# Substitutions in a minibinder against a Chitinophaga copper homeostasis protein

The target is copper homeostasis protein (lipoprotein) from Chitinophaga.

Target sequence: MKQLTLVTVALLITISYSCNQSAKKSGTANTTETATEQYITYSGTLPCADCSGILTKLTITSPDSIVHHFKMTETYQGLNNKGDQDFNSEGIYLITKGSVNDPNAIIITLNPDKDKNLQRYYQKISEDELRMLDMDQKAIPSNLNYSLKKQ

Starting binder: QSEEERRREARELLAEARRRIEEAEQQGASEEEIEELYDTYRYINLLFMSGLYPKGYEKKLFA

Backbone model:
Amino acid sequence: MKQLTLVTVALLITISYSCNQSAKKSGTANTTETATEQYITYSGTLPCADCSGILTKLTITSPDSIVHHFKMTETYQGLNNKGDQDFNSEGIYLITKGSVNDPNAIIITLNPDKDKNLQRYYQKISEDELRMLDMDQKAIPSNLNYSLKKQ
Amino acid sequence: QSEEERRREARELLAEARRRIEEAEQQGASEEEIEELYDTYRYINLLFMSGLYPKGYEKKLFA
Repeated sequence: MKQLTLVTVALLITISYSCNQSAKKSGTANTTETATEQYITYSGTLPCADCSGILTKLTITSPDSIVHHFKMTETYQGLNNKGDQDFNSEGIYLITKGSVNDPNAIIITLNPDKDKNLQRYYQKISEDELRMLDMDQKAIPSNLNYSLKKQ
Repeated sequence: QSEEERRREARELLAEARRRIEEAEQQGASEEEIEELYDTYRYINLLFMSGLYPKGYEKKLFA
């Protein structure tokens, strides 16, 4: 009754070969799991009261996506004369149409679910430009730069 | 003008915010406590950028 054992071992070797072949195919499939999630990055240097500028890099999921998520890096340039300091944040964003002054404005609100001091507001000027708004979601009258440009 | 005054108020409050951050770091405060202090620091710059007088928010900033 021990001879069946030898046949079983041979079959196990065959199974191992099949697994290896399957793993190779999966590993090299340039499967177009077309990452349906697209990210858009905007950047620009915004004003700073006590440093050279705040380099802002905002990455958002496409407005078409089911999940509206952002990542942001704010780099305070020349702070403390030791170089730059980075602050990272992430969360959800809300996209809405209409502001007090412009019923066609497209407004992006970061952290709509958090305290106001953590929120940021941008008007989508074009596919390639967001402009920072004040805390009342109004344009900031200034000669300084408040725009983030698409990378 | 008003931008110069708002910048002066912002710089004063930002210096206080930096002092509090330095003190908290020296005392070994948690990362969460230090992050909240940096949130206040960044918010003061936002008030300045927004055309507001930051000293009007001082109690809320440091409460």

Every structure and outcome here comes from computation, and none has been measured.

## D39→L + R42→M

The starting binder is our first reference. Its D39 rests against target L118, while R42 forms a salt bridge with target E74 and lies against Y76 and F87. Making both hydrophobic is expected to hurt. M42 keeps the aromatic contacts but loses the salt bridge, and L39 only grazes target L118. This partly charged patch probably prefers polar partners.

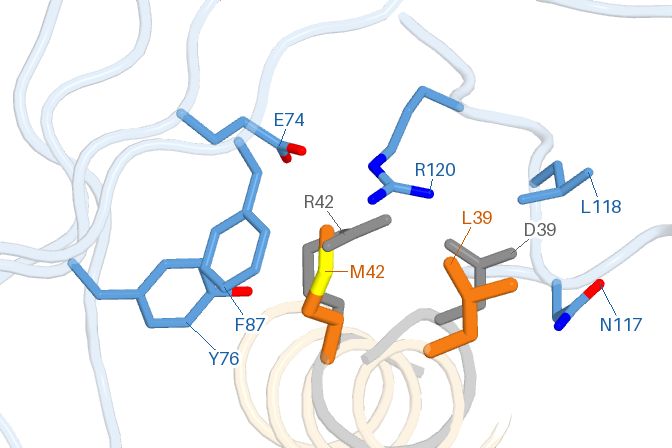
R42→M + D39→L near target E74, F87 and L118, with old side chains gray, new ones orange and target residues blue. These views use one predicted model apiece and draw its polar contacts as dashes; the text follows the consensus of the predictions, so the two can differ.

## E3→Y + R7→K + R11→Y + L47→D

On the binder's first helix, R7 hydrogen-bonds to the target backbone at C48 and A49, and R11 at A49. Binder E3 and L47 make little or no contact. Together, the substitutions are expected to hurt. Neither K7 nor Y11 keeps those bonds and the binder shifts, suggesting that the arginines help position it.

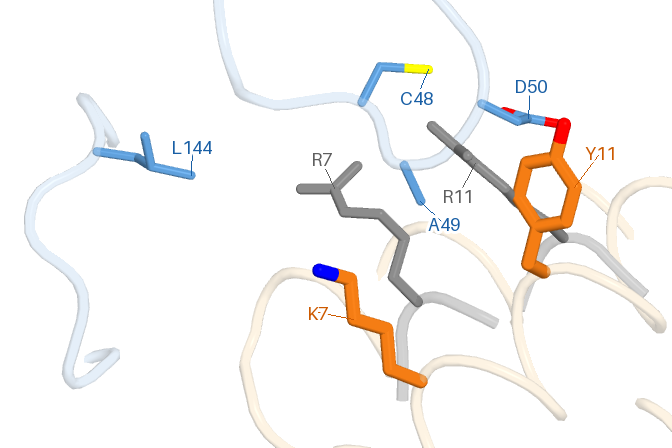
R11→Y + R7→K beside target C48, A49 and D50.

## R42→L + L46→M

Binder R42 pairs with target E74, and binder L46 touches target M135. This pair of substitutions is expected to hurt. M46 adds contact with target R120, but the salt bridge goes, and binder M49 stops packing against target P47 and Y146. Either loss could contribute.

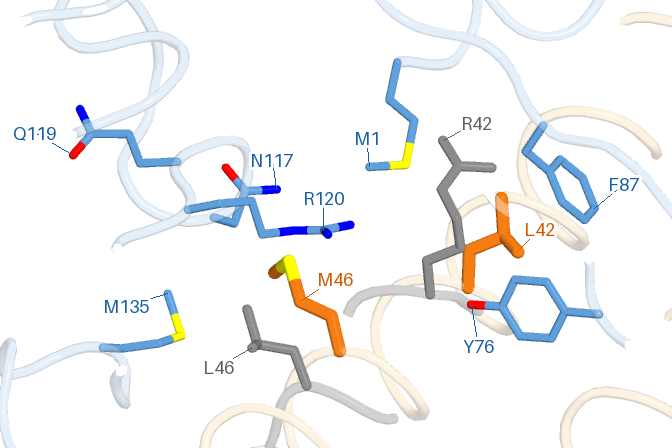
R42→L + L46→M among target Y76, F87, R120 and M135.

## N45→L

N45, on the binder's second helix, hydrogen-bonds to the backbone of target A49 and sits against I54. Leucine here is expected to hurt badly, and the binder can no longer be placed reliably. Leucine is similar in size but has no amide, so the missing hydrogen bond is the likely cause.

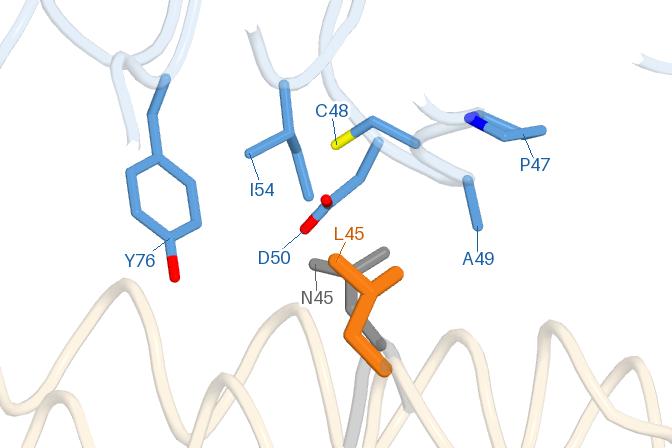
N45→L near target A49, D50 and I54.

## R42→L + L47→F

Binder R42 contacts target E74, Y76 and F87, whereas binder L47, in the loop after the second helix, has no stable partner. Replacing both is expected to hurt severely. No dependable complex emerges. The earlier L42 mutant suffered less, which hints that F47 adds trouble, though it is never tested alone.

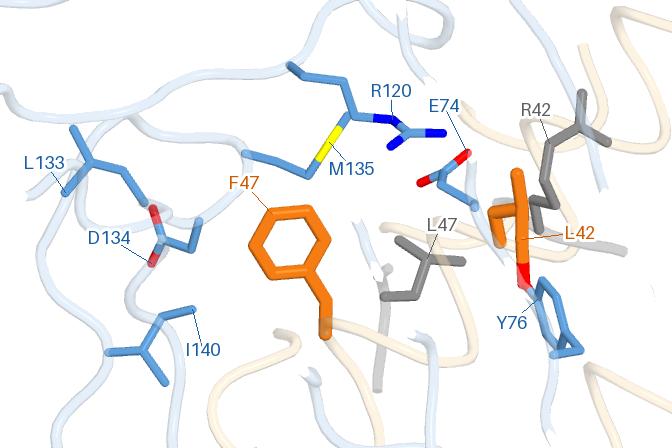
R42→L + L47→F with target E74, Y76, D134 and M135.

## N45→R

Arginine replaces the binder amide that bonds to target A49. The change is expected to hurt greatly, leaving the binding mode uncertain. Arginine can donate hydrogen bonds too, so its length or charge may be the problem.

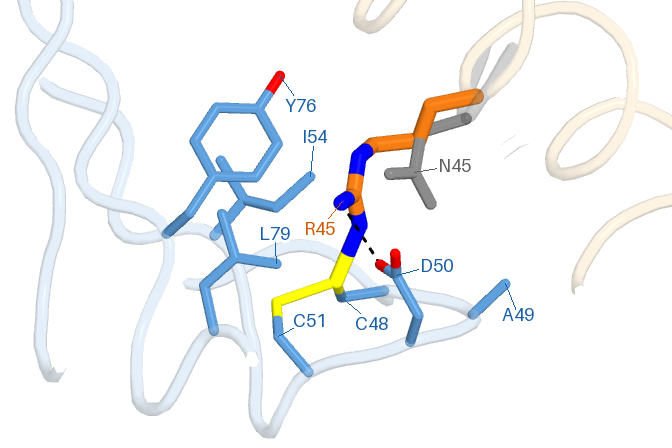
N45→R near target A49, D50 and Y76.

## R18→L

Binder R18 forms a salt bridge with target D50. Leucine is expected to make little difference, and the reference stays. L18 only brushes target D50 and N80, and binder R42 also loses its bridge to target E74. Apparently neither bridge is essential.

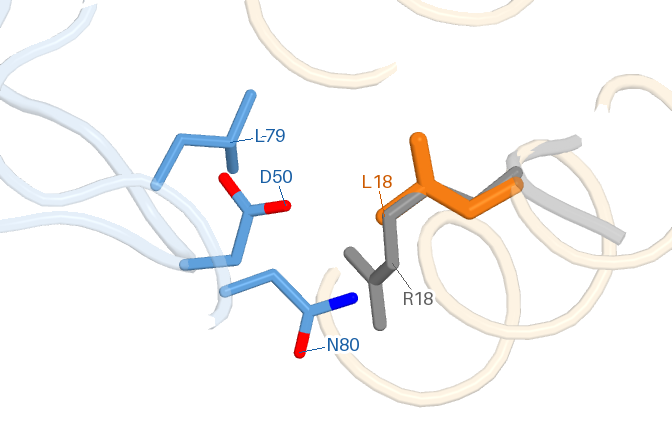
R18→L beside target D50, L79 and N80.

## E25→Q + A29→L + N45→F + M49→A

Binder E25 and A29 have no lasting target contacts. N45 bonds to target A49, and binder M49 nestles against target P47, M132 and Y146. This set is expected to hurt badly. There is no trustworthy pose to inspect, but losing the amide at 45 is a plausible cause.

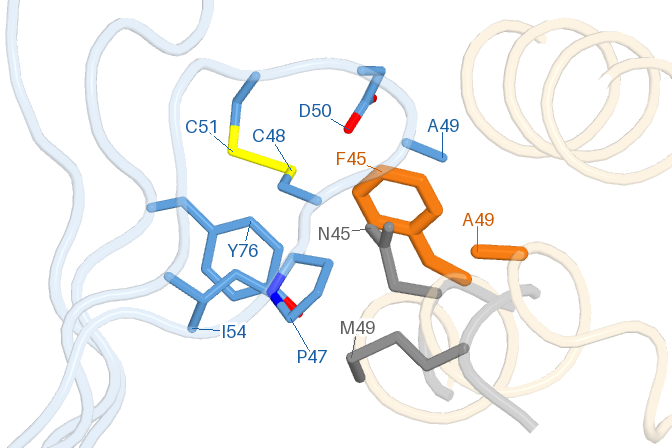
M49→A + N45→F, overlaid on the reference pose, near target P47, A49 and I54.

## S2→E + N45→P

Binder S2 has no regular partner, while N45 contacts target A49 and I54. The combination is expected to hurt severely, with no convincing placement of the binder. Proline cannot supply the amide's hydrogen bond and may also distort the helix.

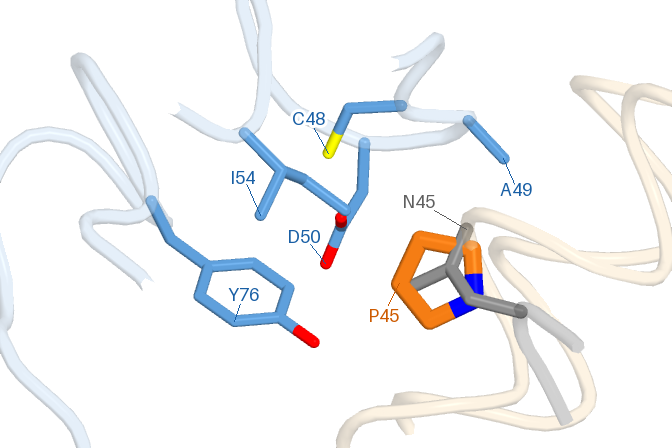
N45→P beside target C48, A49 and I54.

## R42→Q + N45→Q + M49→S + L52→Q

In the reference, R42 pairs with target E74, N45 bonds to target A49, M49 lies against target P47, M132 and Y146, and L52 has no steady partner. These substitutions are expected to help, and the mutant becomes the reference.

Q45 keeps the bond to target A49, adds one to D50, and fits against C48, I54 and Y76. Q42 hydrogen-bonds to target E74, S49 bonds to the backbone of target P47, and Q52 skims target M135 and D136. A neutral amide with slightly more reach may suit position 45, although no single substitution can take the credit.

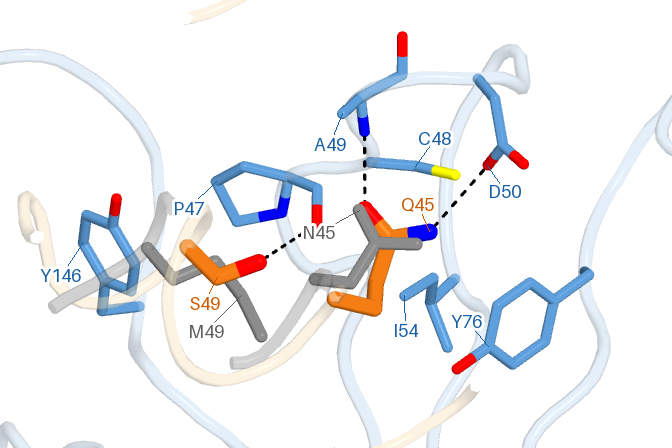
N45→Q + M49→S with target P47, A49, D50 and Y146.

## Y41→K + Q42→K + Y43→K + S49→W

Binder Y41, Q42 and S49 hydrogen-bond to target D50, E74 and P47 respectively, and Y43 touches target N117. Changing all four is expected to hurt greatly. With no reliable complex, the cause is open: three adjacent lysines may repel each other or target R120, and tryptophan may be too bulky.

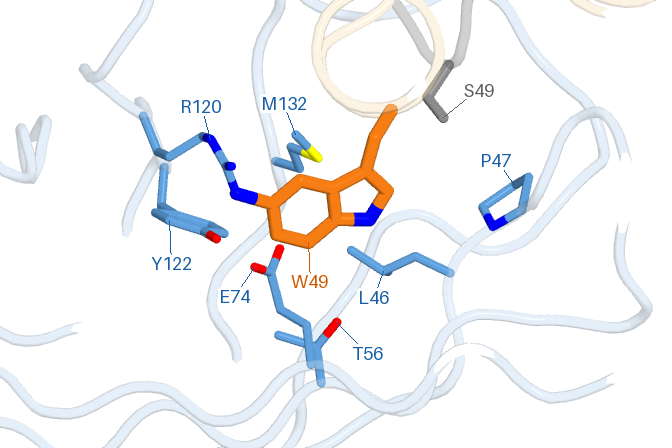
S49→W near target L46, P47 and M132.

## S49→P

Binder S49 bonds to the backbone of target P47 and, through its own backbone, to target Y146. Proline is expected to help, giving a new reference. P49 trades those bonds for packing against target I140 and Y146. Binder L47 now reaches target M135, and Q42 bonds to target Y76. The compact ring probably suits this nonpolar surface and may stiffen the loop.

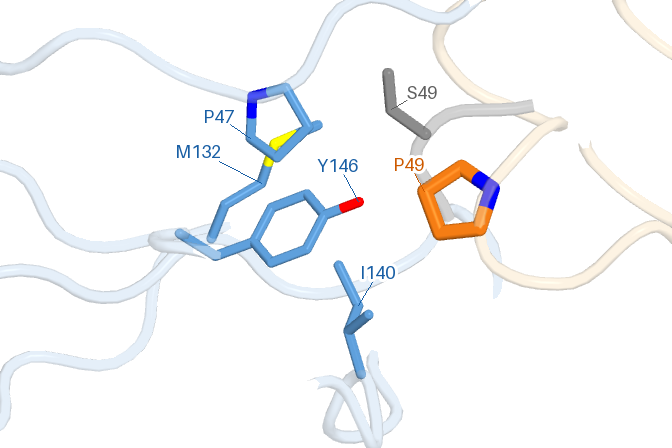
S49→P beside target P47, I140 and Y146.

## E3→G + R7→A + L14→T + L46→Y

Binder E3 bonds to target S142 and R7 to the backbone of target C48. L14 touches target D50, and binder L46 meets target R120 and M135. The set is expected to neither help nor hurt, so it is not kept. G3 and A7 lose contact, while T14 bonds to target D50 and Y46 to the backbone of target L133 and D134. Gains and losses may cancel.

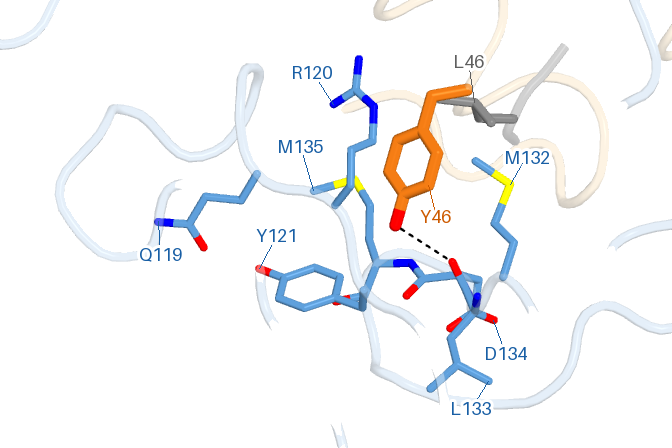
L46→Y among target R120, L133, D134 and M135.

## L47→Q

Binder L47 leans on target M135. Glutamine in its place is expected to hurt. Yet Q47 keeps that contact and adds a hydrogen bond to the same residue's backbone, so the contacts do not explain the result.

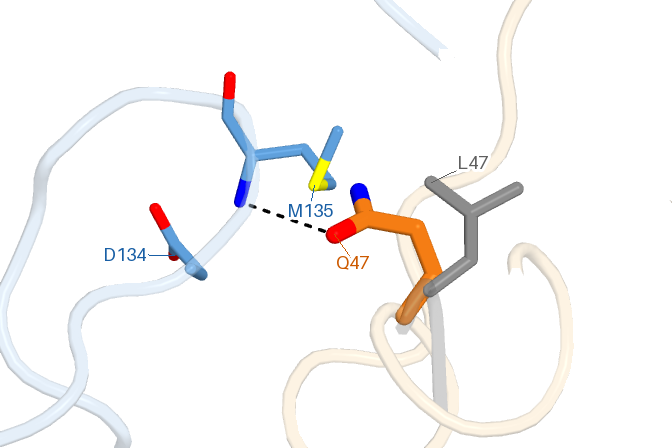
L47→Q next to target D134 and M135.

## Y38→W + Q42→D

Binder Y38 lies against target Q85 and F87, while Q42 bonds to target E74 and Y76 and touches F87. Swapping both is expected to hurt badly. W38 retains only target F87, and D42 only the bond to target Y76. A short acidic side chain near target E74 is a likely liability, though W38 may share the blame.

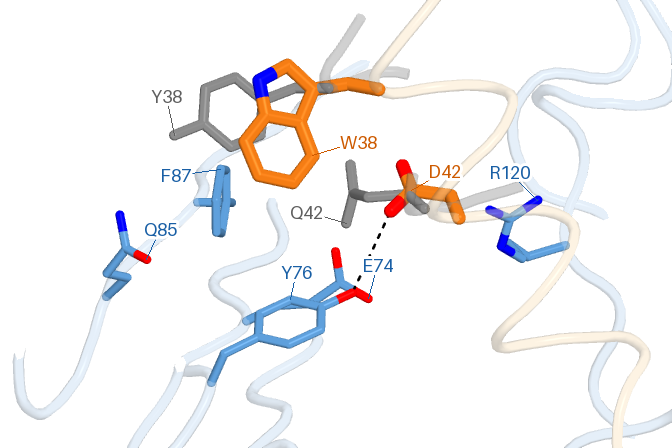
Q42→D + Y38→W with target E74, Y76, Q85 and F87.

## D39→E + Q42→R

Binder D39 scarcely reaches target N117 and L118, and Q42 bonds to target E74 and Y76. This pair is expected to help and is carried into the reference.

The binder settles into a shifted pose, where E39 rests on target L118 and forms a salt bridge with R120. R42 lies against target Y76 and F87 without regaining its bridge to E74. The longer acid at 39 may offset repulsion between binder R42 and nearby target R120, so the two substitutions could work together.

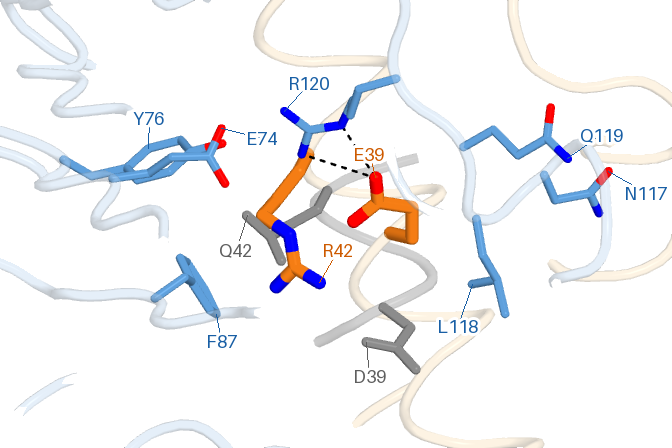
Q42→R + D39→E among target Y76, F87, L118 and R120.

## R18→S + S50→L

Binder R18 pairs with target D50, and S50 touches target P141. Replacing them is expected to hurt. Neither new residue holds a contact, and the pose moves, bringing binder E32 near the like-charged target D115. Since R18→L was tolerated earlier, L50 may be the larger problem, but the backgrounds differ.

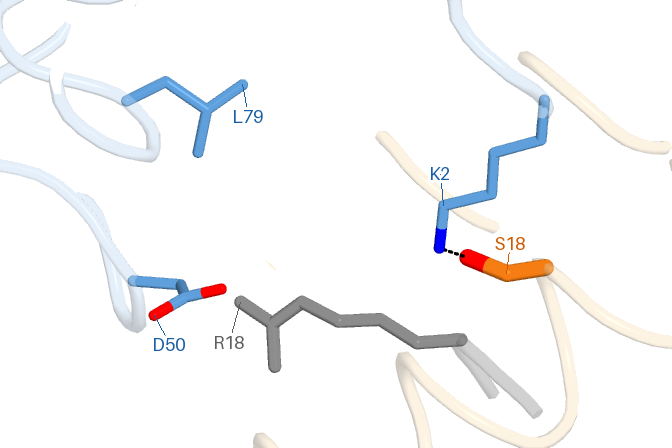
R18→S near target D50 and L79.

## The resulting design and what the target wants

The best design overall is the D39→E + Q42→R mutant: QSEEERRREARELLAEARRRIEEAEQQGASEEEIEELYETYRYIQLLFPSGQYPKGYEKKLFA

It is predicted to be far better than the start. Its net changes are D39→E + N45→Q + M49→P + L52→Q, with position 42 back at arginine.

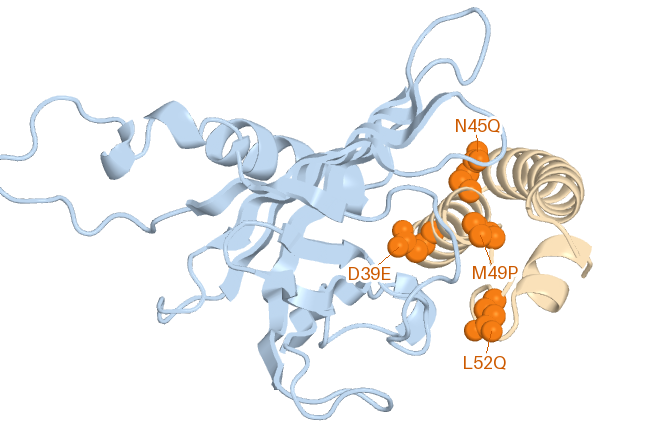
The final complex, with the target pale blue, the binder pale orange and side chains that differ from the start as orange spheres.

Most clearly, the predictions favor a neutral amide at binder position 45, hydrogen-bonding to the target loop at A49 and D50. Asparagine serves, and the best design has glutamine. Binder R7 and R11 hold the backbone of the same loop, while R18 appears more dispensable.

On the second helix, they favor glutamine or arginine at 42 against target Y76 and F87, best as arginine with an E39 that reaches target R120. Binder Y38, Y41 and Y43 supply the surrounding aromatic packing. In the following loop, they favor leucine at 47 and proline at 49, both against target I140, with binder F48 covering target P47 and L144.

The predictions argue against leucine or arginine at 45 and glutamine at 47. On the weaker evidence of combined substitutions, they also disfavor phenylalanine or proline at 45, hydrophobic or acidic residues at 42, a run of lysines at 41–43, and tryptophan at 49.